# Editing a minibinder against a plant kinase

The target is a non-specific serine/threonine protein kinase from the BOP clade of grasses, and the sequence used may represent just one domain. The site considered here spans short helices near its N-terminus, a row of strands and the adjoining loops.

Target sequence: MAKEIKTSYMSGLPIVGAAPDLSALAALPGLRALSLANNNLTGAFPDVSMLPALKMLYLSRNKLAGGVPPAAFAHMRGLRKLFLSDNAFTGPIPSSITSPRLLVLQLSKNRFDGALPDFVQPNLHLVDFSDNNLSGPIPAGLRRFDAKAFQAV

Starting binder, 71 residues: EPPPPIDQLFIFLAFFAADFASAVGREWEEFERALEEFLENPRPSPETRRKVRRAARRLLRRIRRELARRR

A model of the two together, with the target as the first chain:
Amino acid sequence: MAKEIKTSYMSGLPIVGAAPDLSALAALPGLRALSLANNNLTGAFPDVSMLPALKMLYLSRNKLAGGVPPAAFAHMRGLRKLFLSDNAFTGPIPSSITSPRLLVLQLSKNRFDGALPDFVQPNLHLVDFSDNNLSGPIPAGLRRFDAKAFQAV
Amino acid sequence: EPPPPIDQLFIFLAFFAADFASAVGREWEEFERALEEFLENPRPSPETRRKVRRAARRLLRRIRRELARRR
């Protein structure tokens, strides 16, 4: 009952099943936080390029798969929190996660591969890259974080 | 660690608040202030999360009243 009531708040969005088409949200130019977490969403990383004002994107605990586009975050200069954990994402972690305001980056429990980018954001406080398929050394800028963030990386 | 259920309220409020910002000014300003505190803190306290939730629920009630008035 309570979960269904919360889900009904989103009745104007196709947020169940396949990853939704977010183009309807483009009419909301001030949209700063988007969460579709824990909805059994499938399919590819959704196109968020029309939402440049986002400070938080939370897609964790779904069944999203495939690669995350290399330029997916290129326009999100105010992004503070990114949560993609507990999905089936593959391929490299995008180097476009460059917002100078980034505080939280949680990408655990996926199938990301390749090298871990050196996230040098001065205020980055909380990271989690654990349980992936990454290779190579932990970059210098990330060595200050707790070892648990790199477990089974 | 998964964020609290409050994150689903952000989608709902952002979706409606853009249409009603002028009509719900005080409730919107209160929500904006609480949301900014939450977004600026990498590990928001339970009290910060409660502030956002309370402000969001007040804003939701105000938006629903405005929708009823407009039919």

All structures and changes in binding described here came from computational prediction, not laboratory measurement. A script chose the binder edits, applying each set to the best sequence so far, called the working design. The starting binder had no reliable placement on the target.

## Pro42Met/Arg43Asn/Arg64Val

This variant changed two loop residues and one in the binder's second helix, none with an assignable target partner. Computed binding went down. The binder still had no dependable position, so there were no contacts to explain the decline.

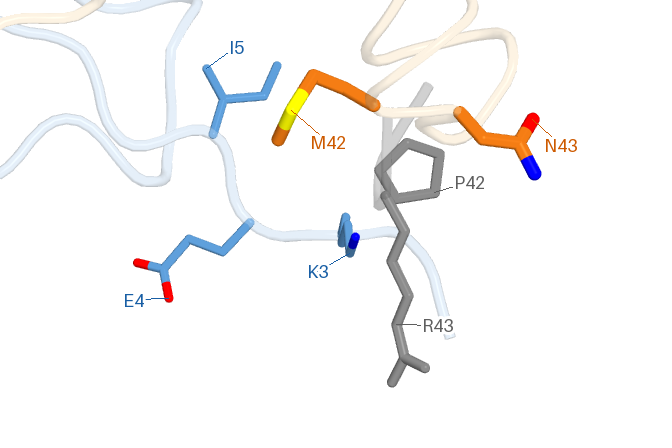
Pro42Met and Arg43Asn are shown with target Lys3, Glu4 and Ile5, with old side chains gray, new ones orange and target residues blue. Each close-up shows one of several predicted models, with close polar atoms joined by dashes; a bond that most other predictions lack is treated as absent in the text.

## Ile11Gly/Leu39Ala

Two large hydrophobic side chains in the binder's first helix, neither with defined contacts, were cut back. The pair was predicted to impair binding. The complex remained uncertain and offered no structural reason, and the starting sequence was retained.

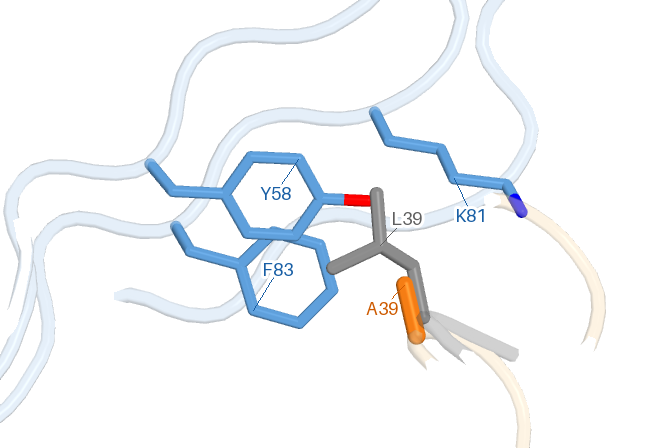
Leu39Ala is shown with target Tyr58, Lys81 and Phe83.

## Ile11Gly/Glu32Gln

Here Ile11Gly was paired with the removal of a negative charge further along the first helix, again at positions without known partners. Predicted binding improved greatly, and this became the working design.

The binder now had a well-defined position. Gly11 only grazed target Leu34 and Ser35, while Gln32 lay against target Gly30 and hydrogen-bonded to the backbone of target Arg32. Glycine may have let the helix approach the strand, and glutamine's amide can donate a hydrogen bond where glutamate cannot. Since Ile11Gly had brought no gain alongside Leu39Ala, its effect may depend on context.

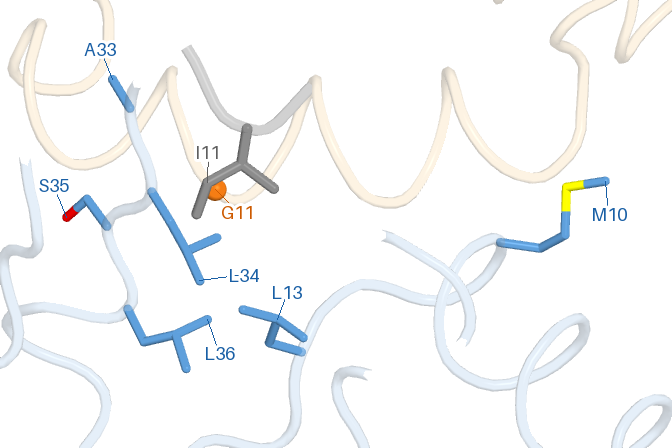
Ile11Gly is shown with target Met10, Leu13 and Ala33 through Leu36.

## Phe15Leu/Gln32Glu

Binder Phe15 rested on target Tyr9, Leu22 and Leu25, and Gln32 held the backbone hydrogen bond just described. With the former shrunk and the latter reverted, computed binding fell sharply. The binder could no longer be placed reliably. Poorer hydrophobic filling, a lost hydrogen-bond donor or both could have been responsible.

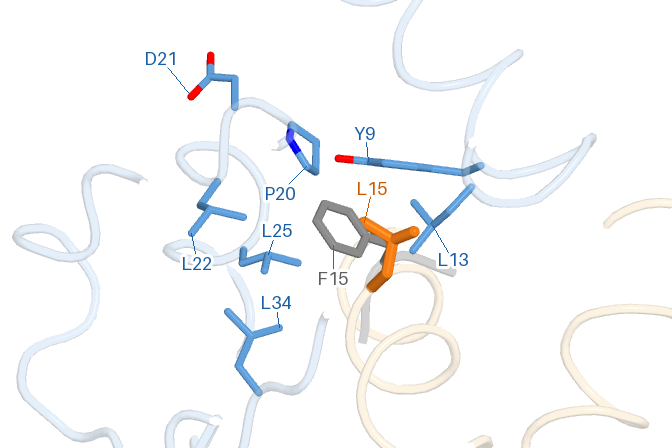
Phe15Leu is shown with target Tyr9, Leu13, Pro20, Asp21, Leu22, Leu25 and Leu34.

## Phe16Ile/Arg71Trp

Binder Phe16 lay against target Tyr9, and the terminal Arg71 just brushed target Met10. These edits were expected to hurt binding.

Ile16 still reached Tyr9, while Trp71 found no consistent partner. Binder Phe12 picked up target Met10, but the hydrogen bond from binder Asp7 to target Tyr58 and the salt bridge from binder Glu40 to target Lys55 disappeared. Those distant losses suggested a small shift of the whole helix.

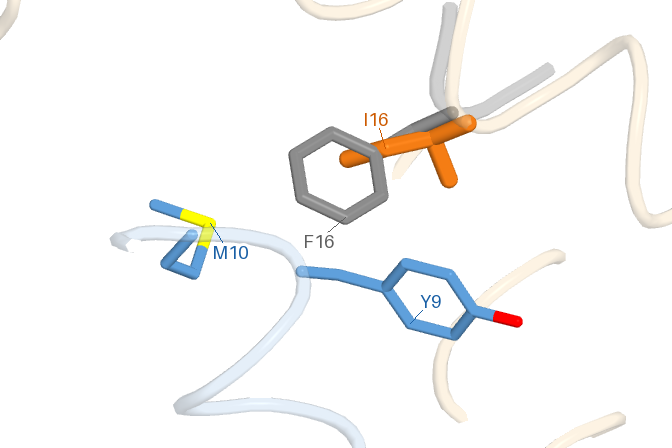
Phe16Ile is shown with target Tyr9 and Met10.

## Pro42Met/Arg43Met

In the loop after the binder's first helix, Pro42 sat against target Leu103, His125 and Leu126, and Arg43 also leaned on Leu126. The modelled interface deteriorated badly with two methionines, and no clear binding arrangement remained. Methionine is hydrophobic enough for this patch, so the loss of proline's backbone constraint may have mattered more.

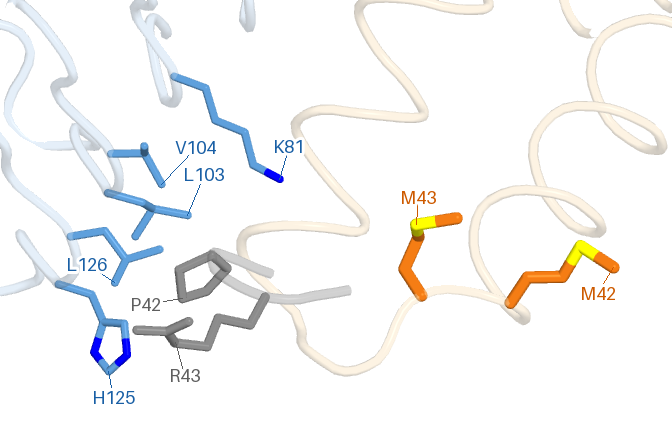
Pro42Met and Arg43Met are shown with target Lys81, Leu103, Val104, His125 and Leu126.

## Phe10His/Phe15Leu

Binder Phe10 covered target Ala33 and Met56 on the strands, while Phe15 met target Tyr9, Leu22 and Leu25. Predicted binding was severely reduced, leaving the binder's position unresolved. Polar histidine probably suited the nonpolar strand surface poorly, although Phe15Leu had now featured in two large losses and could also have been the cause.

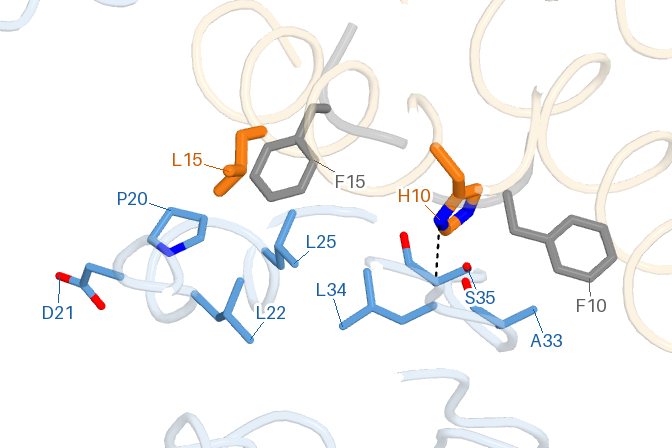
Phe10His and Phe15Leu are shown with target Pro20, Asp21, Leu22, Leu25, Ala33, Leu34 and Ser35.

## Ala18Leu/Leu39Ala

One side chain in the first helix grew and another shrank. Ala18 had touched only target Leu28, whereas Leu39 had lain against target Arg32, Lys55 and Met56. Computed binding went up, and both edits entered the working design.

Leu18 reached target Ala24, Leu25 and Leu28, apparently filling space that alanine had left open. Ala39 kept Lys55 and Met56. Binder Glu36 gained a salt bridge to Lys55, and binder Phe10 and Phe38 gained packing on target Tyr58 and Met56, respectively, though Asp7 lost its hydrogen bond to Tyr58. The helix may have settled more snugly, but the two contributions could not be separated.

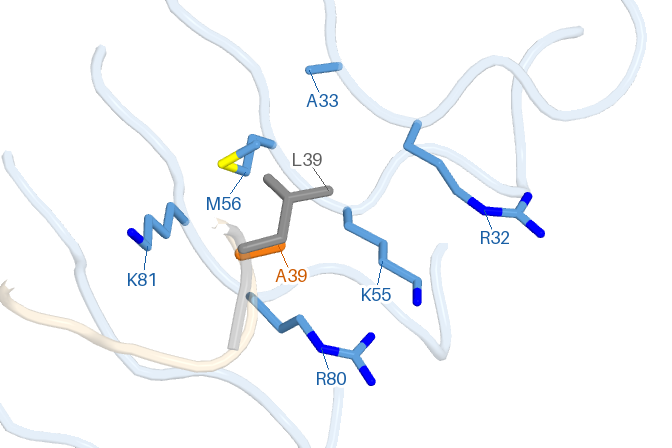
Leu39Ala is shown with target Arg32, Ala33, Lys55, Met56, Arg80 and Lys81.

## Phe10Tyr/Phe15Trp

Binder Phe10 now contacted target Ala33, Leu34, Met56 and Tyr58, and Phe15 contacted target Ala2, Ile5 and Leu25. Enlarging both rings was predicted to impair binding severely.

Tyr10 kept only Ala33 and Leu34, and Trp15 had no stable contact. Binder Pro4 reached target Tyr58, but Phe16 lost target Lys6 and Leu18 lost target Leu25. The larger rings probably did not fit and displaced their neighbours.

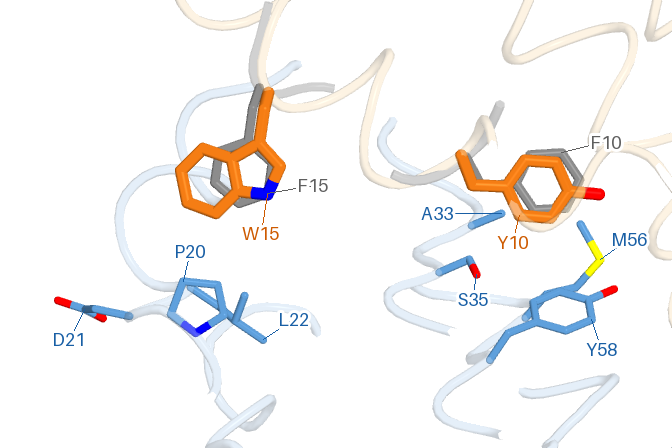
Phe10Tyr and Phe15Trp are shown with target Pro20, Asp21, Leu22, Ala33, Ser35, Met56 and Tyr58.

## Gly11His/Arg43Ile

Binder Gly11 was skimming target Leu34 and Ser35, and Arg43 rested on target Leu126. With histidine and isoleucine in their places, predicted binding was reduced.

Ile43 retained Leu126. His11 packed against target Tyr9 and Ser35 and hydrogen-bonded to Ser35 and the backbone of target Ala37. Binder Phe12 gained target Ile15 and Leu36, while Phe10 gained Ser35 but lost target Met56. The added contacts did not explain the decline, though burying histidine or shifting Phe10 may have carried a cost.

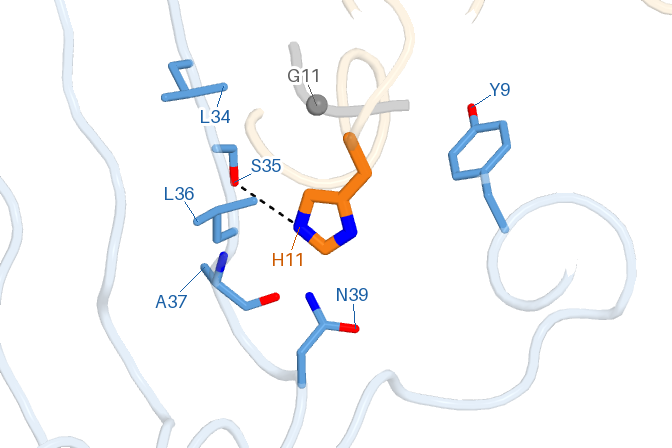
Gly11His is shown with target Tyr9, Leu34 through Ala37, and Asn39.

## Phe15Arg/Glu40Asp

Binder Phe15 occupied the hydrophobic patch of target Ala2, Ile5 and Leu25, and Glu40 formed a salt bridge with target Arg80. Computed binding dropped steeply, and the model no longer settled on a complex. A charge among those nonpolar residues was probably costly, and the shorter aspartate may have struggled to reach Arg80.

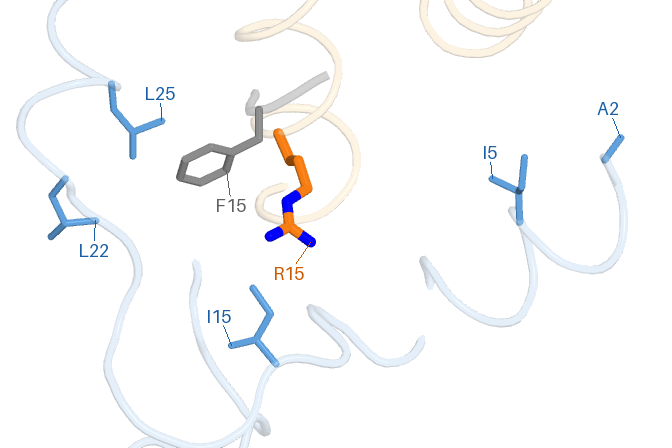
Phe15Arg is shown with target Ala2, Ile5, Ile15, Leu22 and Leu25.

## Glu36Tyr/Pro42Glu

Binder Glu36 made salt bridges with both target Arg32 and Lys55, while Pro42 lay on target Leu103 and His125. This variant was expected to hurt binding greatly, and it had no trustworthy placement. Tyrosine could not supply the negative charge, and glutamate put one beside a leucine, so either edit was a plausible cause.

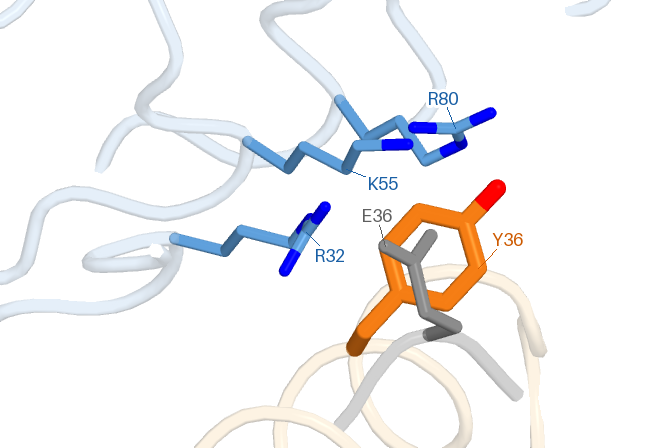
Glu36Tyr is shown with target Arg32, Lys55 and Arg80.

## Ala39Gly/Arg71Gly

The methyl group of binder Ala39 sat against target Lys55 and Met56, while Arg71 had no persistent partner. The modelled interface deteriorated sharply and lost its defined geometry. Ala39Gly seemed the likelier cause, because it removed packing and could have loosened the end of the helix, but it was not tested alone.

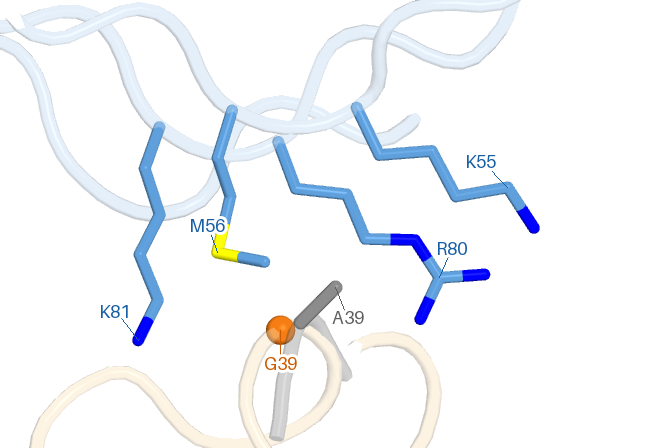
Ala39Gly is shown with target Lys55, Met56, Arg80 and Lys81.

## Asp7Glu/Ala14Pro/Arg43Tyr

Binder Asp7 packed on target Tyr58, formed a salt bridge with target Arg61 and made a backbone hydrogen bond to target Ser35. Ala14 lightly touched target Leu25, Leu28 and Leu31, and Arg43 lay on target Leu126. The edits were predicted to improve binding, and all three were carried forward.

Glu7 kept only Tyr58, but binder Phe10 now packed on Ser35 and formed a backbone-to-backbone hydrogen bond with it. Pro14 pressed against Leu31, and Tyr43 covered both target His125 and Leu126. Proline usually strains a helix, but here its ring may have filled a shallow hollow. Together the packing gains apparently outweighed the lost salt bridge.

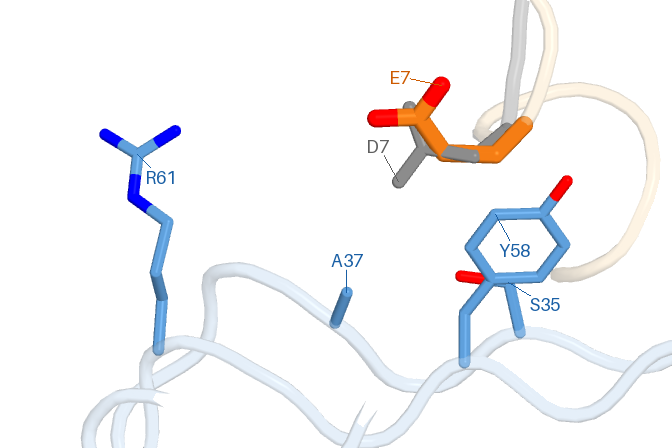
Asp7Glu is shown with target Ser35, Ala37, Tyr58 and Arg61.

## Gln8Asp/Pro42Val

Binder Gln8 had no regular target contact, whereas Pro42 still sat on target Leu103 and His125. Predicted binding was greatly reduced, with no credible placement remaining. Valine is nonpolar and close to proline in size, so the result again suggested a role for proline's ring, although the new charge at position 8 could have contributed.

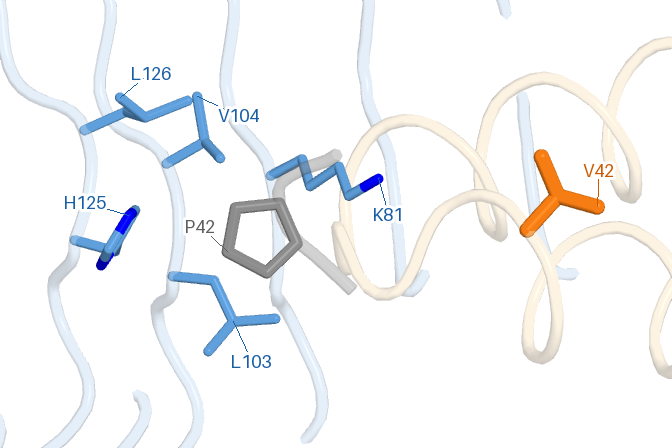
Pro42Val is shown with target Lys81, Leu103, Val104, His125 and Leu126.

## Arg33Glu/Glu40Asp/Pro42Val

Binder Arg33 had no lasting partner, Glu40 paired with target Arg80, and Pro42 met target Leu103 and His125. Computed binding went down by a wide margin, and the complex became indeterminate. Glu40Asp and Pro42Val had each appeared in an earlier large loss, so the effect of the charge reversal at position 33 remained unknown.

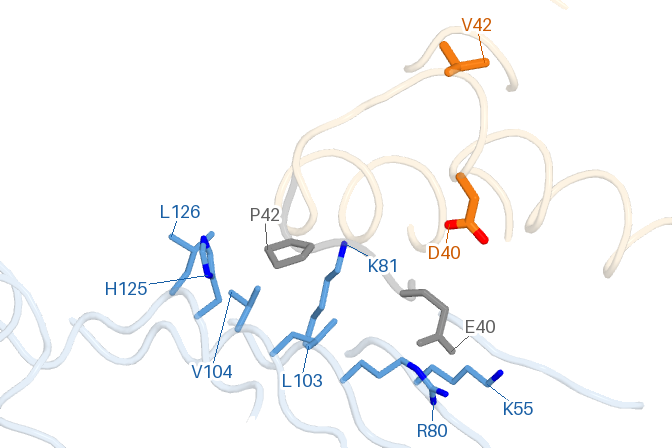
Pro42Val and Glu40Asp are shown with target Lys55, Arg80, Lys81, Leu103, Val104, His125 and Leu126.

## Gly11Phe/Glu36Arg

Binder Gly11 made glancing contact with target Ile5 and Ser35, and Glu36 bridged target Arg32 and Lys55. The pair was expected to hurt binding severely, and the binder's position was no longer defined. Arginine would face two like charges, while phenylalanine may have crowded the close approach at position 11.

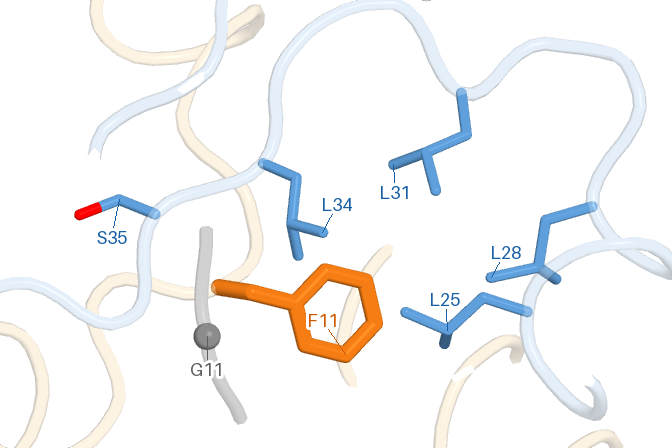
Gly11Phe is shown with target Leu25, Leu28, Leu31, Leu34 and Ser35.

## The final design and what this target wants

The best design combined Asp7Glu/Ile11Gly/Ala14Pro/Ala18Leu/Glu32Gln/Leu39Ala/Arg43Tyr. Its predicted binding was far better than at the start, and its interface was modelled with confidence.

Final sequence: EPPPPIEQLFGFLPFFALDFASAVGREWEEFQRALEEFAENPYPSPETRRKVRRAARRLLRRIRRELARRR

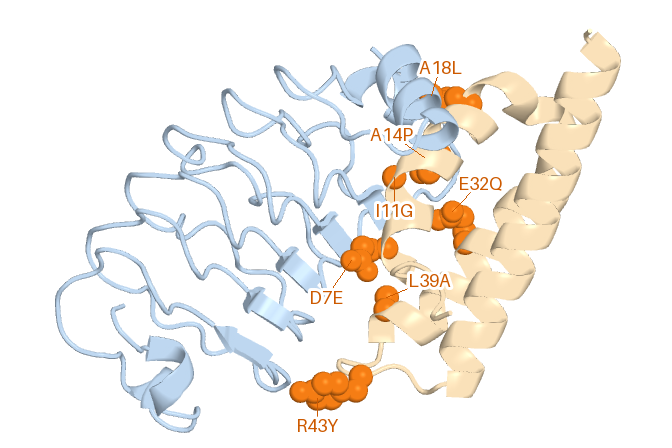
The final complex is shown with the target pale blue, the binder pale orange and side chains that differ from the start as orange spheres.

The binder's first helix and the following loop carried the interface. Because edits always came in groups, preferences at single positions remain inferences.

The predictions favor closely fitted hydrophobic side chains: binder Phe10 on the target strands around Ala33, Met56 and Tyr58, and Phe15 and Leu18 on the target helices around Ile5, Leu25 and Leu28. Binder Phe12 and Phe16 add packing on target Tyr9, while Pro14 and Trp28 meet target Leu31. Small residues suit the close approaches, with glycine at binder position 11 and alanine at 39.

On the polar side, the predictions favor binder Gln32 against the backbone of target Arg32, and acids facing the target's basic residues: Asp19 for Lys6, Glu36 for Arg32 and Lys55, and Glu40 for Arg80. In the binder's loop they favor Pro42 and Tyr43 over target Leu103, His125 and Leu126.

They argue against resizing or adding polarity to binder Phe10 and Phe15, adding bulk at position 11, stripping position 39 to glycine, removing or shortening the glutamates at 36 and 40, and replacing Pro42.